The target is the DUF1877 domain-containing protein from Gleimia coleocanis.

Target sequence: MGMIANYAAVTEADYTALKLTGNDNFVDDCEELFEEAQDLLDLDKNWDILHFLLTGSDCSEPDAGNPLSEAITGQITLDEDDYTAVINPERVANIAKALSDFDMDKALATFTLEQGAEAELYPNIWDGDEDLEELKEILAEDFERLVEFYNQSADAGLYVMVSIW

Starting minibinder sequence: MLSPAERRRLARRINRELRALFPDELAAYKAEHNPSPFTAQEFLDELAFEHGLFERYIAPLISPAERRYYERRLAAR

Modelled complex:
Amino acid sequence: MGMIANYAAVTEADYTALKLTGNDNFVDDCEELFEEAQDLLDLDKNWDILHFLLTGSDCSEPDAGNPLSEAITGQITLDEDDYTAVINPERVANIAKALSDFDMDKALATFTLEQGAEAELYPNIWDGDEDLEELKEILAEDFERLVEFYNQSADAGLYVMVSIW
Amino acid sequence: MLSPAERRRLARRINRELRALFPDELAAYKAEHNPSPFTAQEFLDELAFEHGLFERYIAPLISPAERRYYERRLAAR
Repeated sequence: MGMIANYAAVTEADYTALKLTGNDNFVDDCEELFEEAQDLLDLDKNWDILHFLLTGSDCSEPDAGNPLSEAITGQITLDEDDYTAVINPERVANIAKALSDFDMDKALATFTLEQGAEAELYPNIWDGDEDLEELKEILAEDFERLVEFYNQSADAGLYVMVSIW
Repeated sequence: MLSPAERRRLARRINRELRALFPDELAAYKAEHNPSPFTAQEFLDELAFEHGLFERYIAPLISPAERRYYERRLAAR
């Protein structure tokens, strides 16, 4: 129950340095990269719900090549046990545009706790005890932060690193 | 209250310990179901719950609302 999603905008040099690391040091170098990131987005446990709102499916059904799916799960998977992915700057720009064009208010207007339970959206505690309107406010704020993060990263020509662990 | 970095480190440690506790079960599950990485981790969390390991491997990583959910499940047994 500890899968929290974090996103870090990183330079090509930082990504290249990470790739030169052997498998034994990869996870430690990723952790340091996230700890030193000046532009970090933390979506907490809301990544699966956001993926569902953006794509109509949970993250167990990622949609490769769809920028709305890649915004959450990344472009290229680097590690499946400690889930880590990366997005190159061209895809970051495509994602930023797709997110900016997305009508999250419309998606949230139709979302129900029953949909969350049926789709088994992480953290899968959809037993009707949730305050739906409070949740929608949090998700709207997370989406605004997601859009801002990708726009800033695209404007700077950066890579985005994804961790969900 | 943990910082974001402390939460990531704690989550990683717990998840790695779970993979080490149930390696055969995880391998069998992967071979039979070909799960997503996220579904594979949820399987391990459920094994921890079923084996009475809630306080060590689940409780440290959940909110009060999530804890109430698990407490209802324990009471329903």

Every structure and binding effect described here comes from computation, not experiment.

Is P4R/D45A/E66H predicted to help binding, hinder it, or neither? In the starting binder, Pro4 grazes target Asp42, Asp45 hydrogen-bonds to the target's Met1 backbone, and Glu66 touches target Lys45, Pro123 and Ile125.

Result: A help, and this variant becomes the template for further replacements. Arg4 rests against target Leu40 and Asp42, Ala45 loses the hydrogen bond, and His66 gives up a salt bridge to target Lys45. Shedding negative charge may suit this acidic target, though no replacement is tested alone.

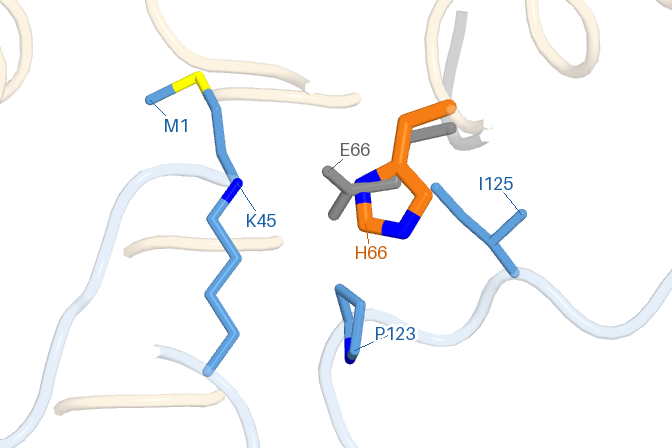
E66H, with the old side chain gray, the new one orange, and target Met1, Lys45, Pro123 and Ile125 blue. These views use one predicted model apiece and draw its polar contacts as dashes; the text follows the consensus of the predictions, so the two can differ.

How does modelled binding shift, if at all, with A5N/R8Y/R12V? Binder Ala5 touches target Glu35, Arg8 hydrogen-bonds to target Ile4, Asn6 and Ser163, and Arg12 forms salt bridges with target Asp28, Glu31 and Asp82.

Result: It shifts sharply downward. Asn5 adds a hydrogen bond to the target's Glu35 backbone, but Tyr8 hydrogen-bonds only to Ser163, and Val12 cannot form salt bridges. Losing the arginines' polar network is the likely cost.

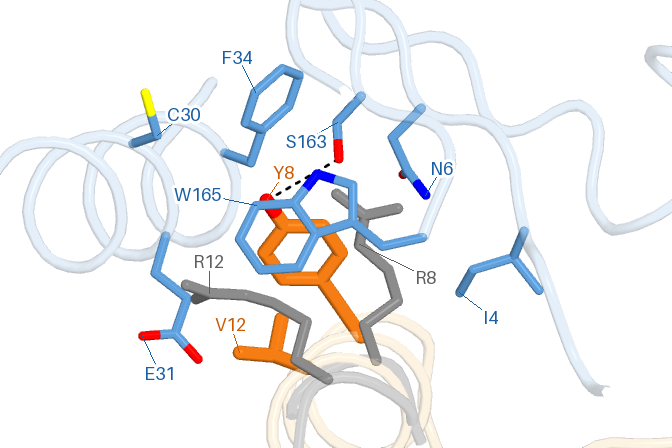
R8Y/R12V beside target Asn6, Glu31, Phe34, Ser163 and Trp165.

Which way does predicted affinity move with F38L? Phe38, on the binder's third helix, nestles among target Met3, Trp47, Cys59, Tyr83 and Ile164.

Result: Downward. Leu38 no longer reaches target Met3 or Cys59, and probably fills this hydrophobic pocket less well than the ring.

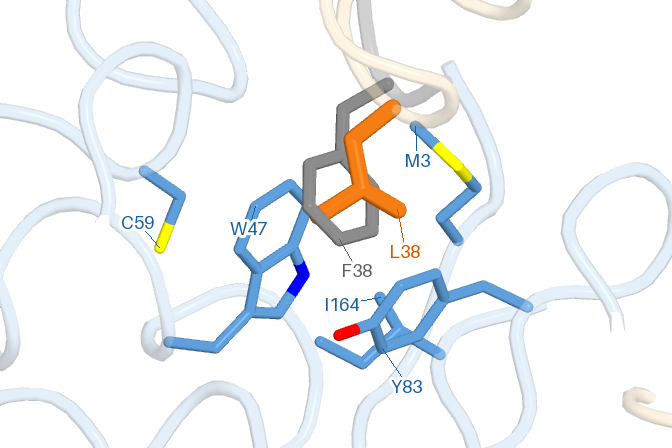
F38L among target Met3, Trp47, Cys59, Tyr83 and Ile164.

Can you predict how R12G/I14V/I62P shifts affinity? Binder Arg12 pairs with the target's acidic cluster, Ile14 has no stable target contact, and Ile62 brushes target Met1 and Lys45.

Result: Downward; computed affinity drops steeply. Gly12 gains a backbone hydrogen bond with target Trp165 but loses the salt bridges, Val14 grazes target Met1, and Pro62 makes no lasting contact. Lost charge pairing, and glycine loosening the first helix, may both contribute.

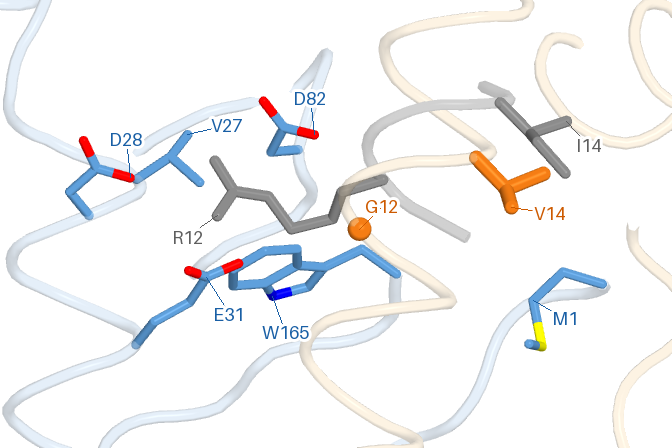
R12G/I14V with target Met1, Asp28, Glu31, Asp82 and Trp165.

What is the expected binding consequence of N15A/L18V/L61R? Binder Asn15 brushes target Met1 and Met3, and Leu18 has no regular target partner. Leu61, in a binder loop, lies against target Gly2 and makes a backbone hydrogen bond to target Lys45.

Result: Greatly reduced binding in the model. The binder shifts position, and none of the new residues holds a target contact. The loop may have lost an anchor, though the smaller side chains could also disturb the binder's fold.

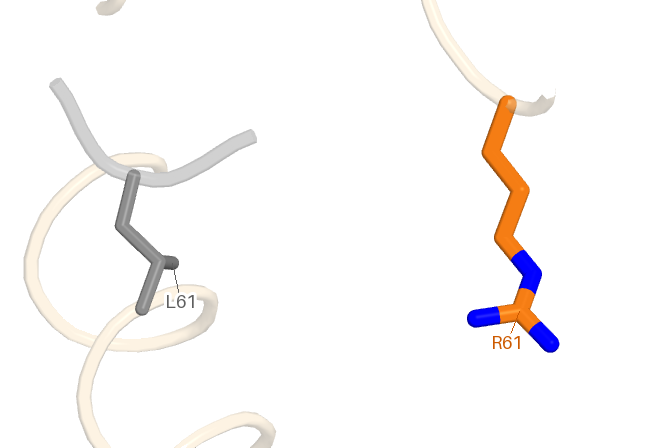
L61R, with the old binder overlaid on the new pose.

Does R12Y/F38T/H66L improve predicted binding? Binder Arg12 engages the target's acidic cluster, Phe38 its hydrophobic pocket, and His66 its Pro123 and Ile125.

Result: No, a large regression. The binder cannot be placed reliably, so its new contacts are unknown. Disrupting the salt bridges and the pocket together is a plausible cause.

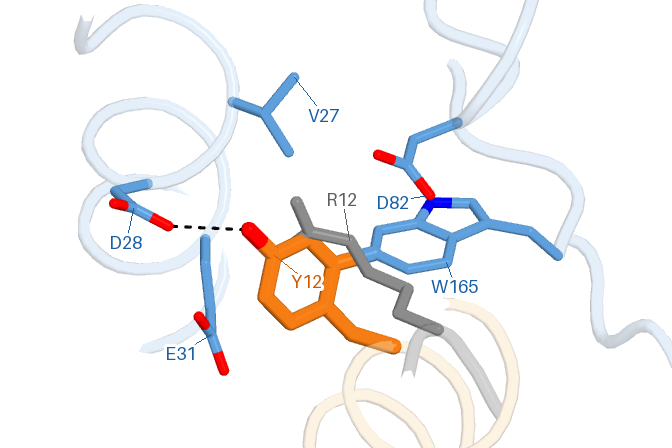
R12Y with target Val27, Asp28, Glu31, Asp82 and Trp165.

What is your verdict on A5R/A11Y/E42K: help, hindrance or neither? Binder Ala5 touches target Glu35, Ala11 grazes target Gly2 and Trp165, and Glu42 meets target Met1, Met3 and Tyr122.

Result: Neither, really; predicted binding is about the same, and the template stays. Arg5 and Lys42 form salt bridges with target Glu35 and Asp48 respectively, and Tyr11 spreads across the target's N-terminal residues. However, the binder shifts and Arg8 loses its hydrogen bond to target Ile4, so gains and losses may cancel.

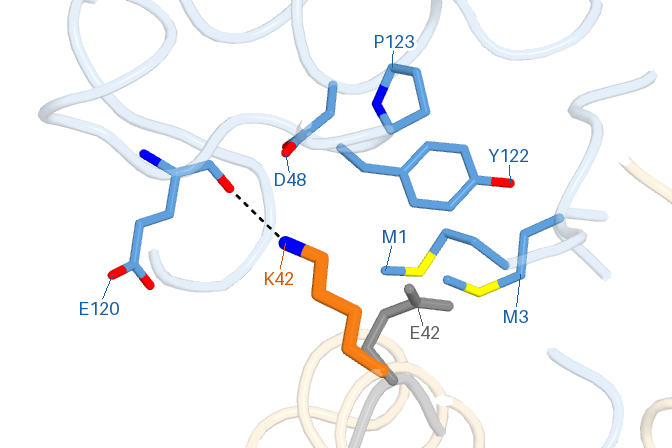
E42K near target Met1, Asp48, Glu120 and Tyr122.

How, if at all, does computed binding shift with R7L? Arg7, on the binder's first helix, leans on target Ile4.

Result: It shifts downward. Leu7 loses that contact, and binder Arg4 moves from target Leu40 and Asp42 to Asp44. A branched, nonpolar side chain may fit this spot poorly.

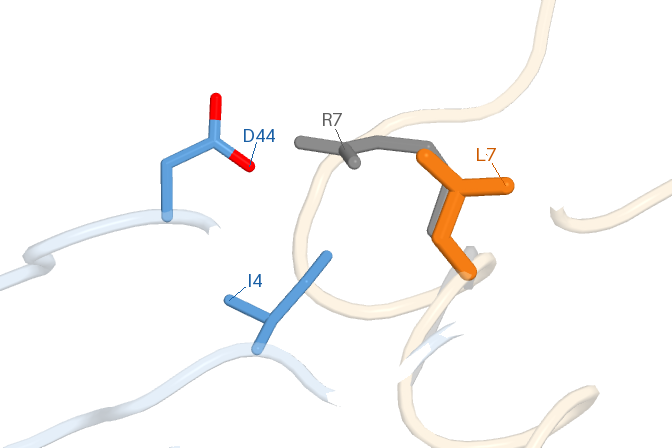
R7L beside target Ile4 and Asp44.

In which direction does modelled affinity move with T39D? Binder Thr39, next to Phe38, only skims target Ser60.

Result: Downward. Asp39 gains a hydrogen bond to target Ser60, but binder Arg8 loses one to target Ile4, and binder Arg9 slips off target Glu31. The local contacts do not explain the decline; added negative charge here might.

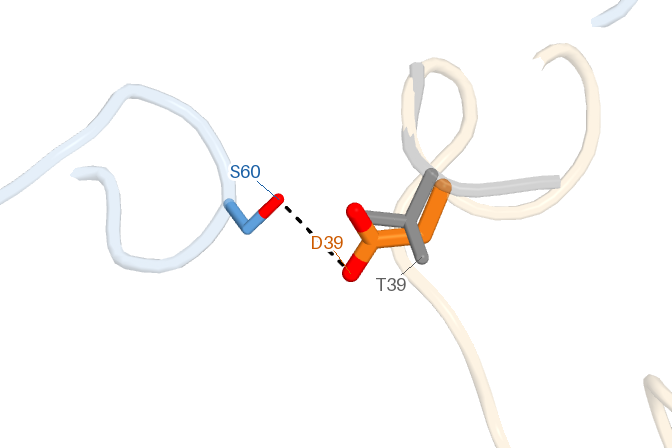
T39D beside target Ser60.

Which direction do you predict for affinity with F38Y/Y57F/Y69M? Binder Phe38 fills the pocket, Tyr57 has no lasting target contact, and Tyr69 lies on target Ile125 and Asp127.

Result: Downward; affinity is expected to fall sharply. Tyr38 keeps the pocket contacts except target Met3, while Met69 only brushes target Pro123 and Asn124. Burying a hydroxyl, losing the ring at position 69, or both could be responsible.

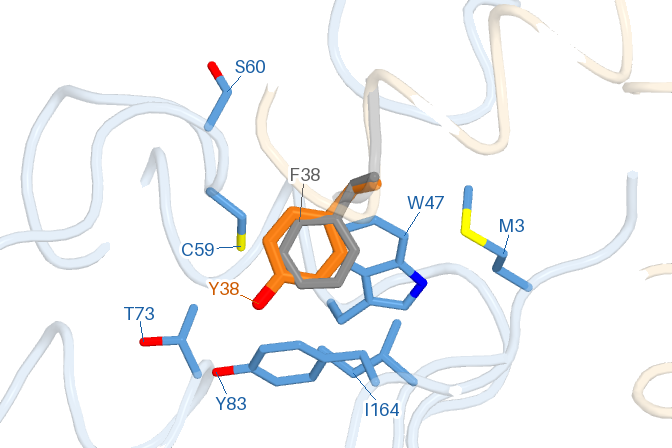
F38Y among target Trp47, Cys59, Thr73, Tyr83 and Ile164.

How would you summarise the effect of F38N on binding? Here only binder Phe38 changes, giving up the ring that sits against target Trp47, Tyr83 and their neighbours.

Result: Greatly reduced predicted binding, with no dependable placement of the binder. A small polar amide probably cannot replace a large hydrophobic surface in this pocket.

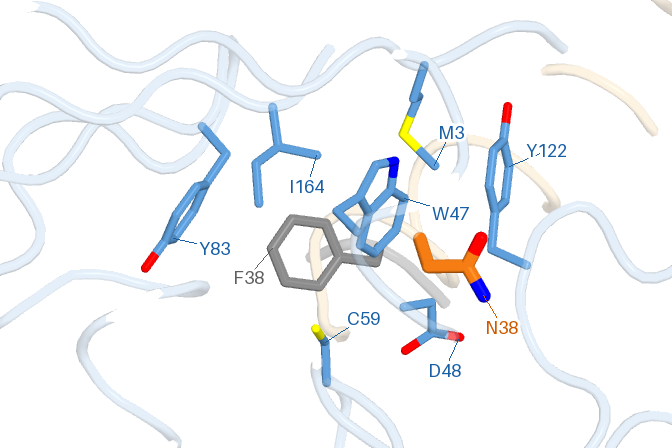
F38N with target Met3, Trp47, Cys59, Tyr83 and Ile164.

Is R8F/R9N/H66W an improvement in modelled binding? Binder Arg8 hydrogen-bonds to target Ile4, Asn6 and Ser163, Arg9 pairs with target Glu35, and His66 touches target Pro123 and Ile125.

Result: No, a severe regression. Phe8 and Trp66 both pack broadly, but Phe8 makes no hydrogen bonds, and Asn9 trades the salt bridge for a hydrogen bond. Extra packing apparently cannot repay the lost polar interactions.

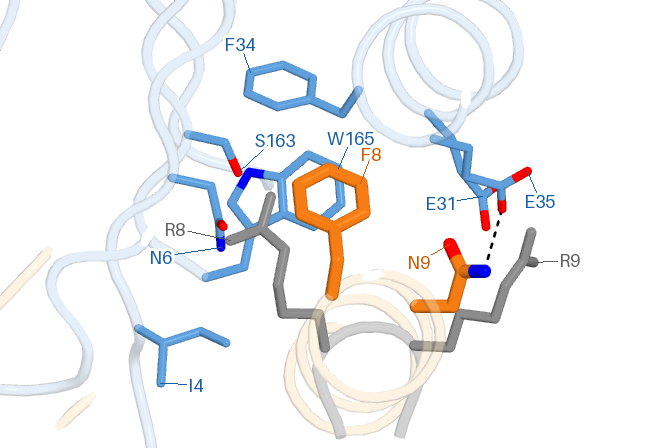
R8F/R9N near target Asn6, Glu31, Glu35, Ser163 and Trp165.

Would you call R7E a help, a hindrance or neither for predicted binding? It reverses the charge of binder Arg7, which rests on target Ile4.

Result: A help, and this variant becomes the template. Glu7 keeps the Ile4 contact that leucine loses, while binder Arg4 and Arg19 gain salt bridges to target Asp44 and Asp81 respectively. The benefit may be indirect, with glutamate helping to position nearby Arg4.

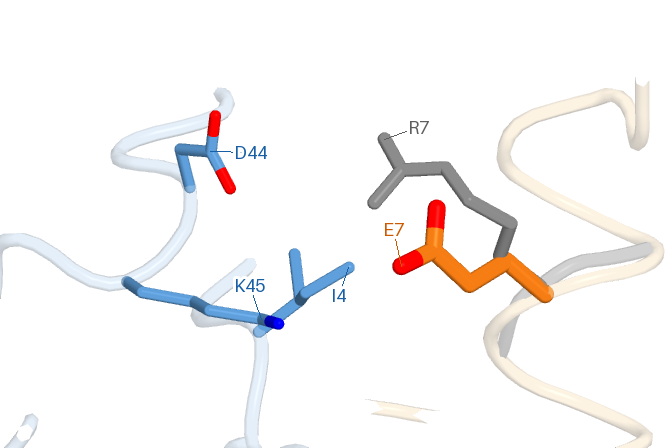
R7E beside target Ile4, Asp44 and Lys45.

Where does computed affinity go with R8S/Y69Q/R72H? In the new template, Arg8 retains its hydrogen bonds, Tyr69 touches target Asn124, and Arg72 forms a salt bridge with target Asp127.

Result: Far downward. Ser8 only grazes target Asn6 and Trp165, and His72 loses contact, although Gln69 hydrogen-bonds to target Asp127. Removing both arginines likely outweighs that gain.

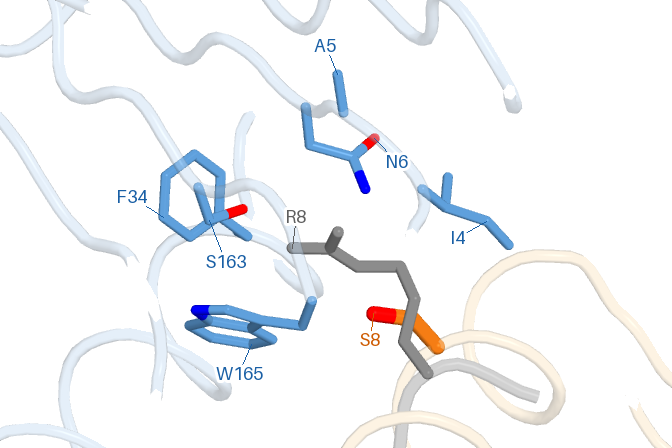
R8S with target Ile4, Asn6, Ser163 and Trp165.

What shift in affinity would you predict for R8Y/N15V/Y69N? Binder Arg8 bonds to target Ile4, Asn6 and Ser163, Asn15 skims target Met1 and Gly2, and Tyr69 meets target Asn124.

Result: Downward; predicted affinity drops heavily. Val15 settles against target Met1 and Asn69 still touches target Asn124, but Tyr8 loses target Ile4 and Asn6. This again suggests that a ring cannot reproduce arginine's hydrogen bonding, though position 8 never changes alone.

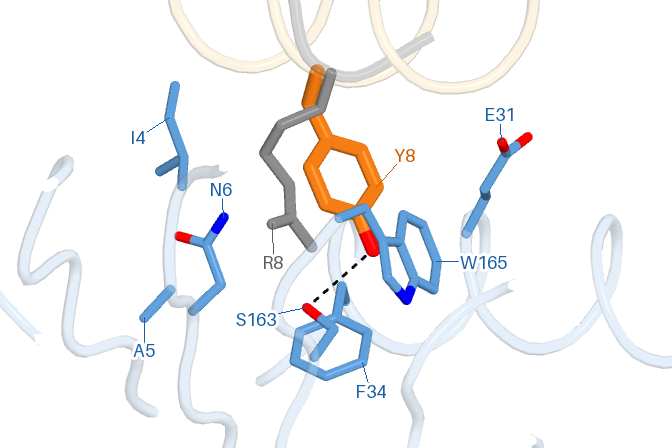
R8Y with target Ile4, Asn6, Ser163 and Trp165.

The best design overall carries P4R/R7E/D45A/E66H. It is predicted to bind better than the starting binder, with a confidently modelled interface.

Final sequence: MLSRAEERRLARRINRELRALFPDELAAYKAEHNPSPFTAQEFLAELAFEHGLFERYIAPLISPAHRRYYERRLAAR

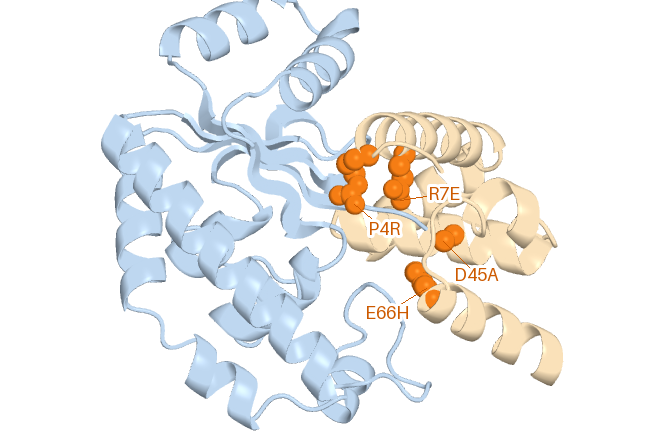
The final complex, with the target pale blue, the binder pale orange and the side chains of P4R/R7E/D45A/E66H as orange spheres.

The predictions favor a binder whose first helix presents arginines: Arg4 to target Asp42 and Asp44, Arg8 to target Ile4, Asn6 and Ser163, Arg9 to target Glu35, Arg12 to target Asp28, Glu31 and Asp82, and Arg19 to target Asp81 and Asp82. Support for these comes from contacts and combined replacements. Single replacements show that binder position 38 prefers phenylalanine to leucine or asparagine in the hydrophobic pocket, and that position 7 prefers glutamate to arginine or leucine, so positive charge is not favored everywhere.

The predictions also lean toward keeping binder Leu61 against target Gly2, and binder Tyr69 and Arg72 against the target loop bearing Asn124 and Asp127. They disfavor aspartate at binder position 39 and variants with small or aromatic residues at 8 or 12, even when these bring new contacts.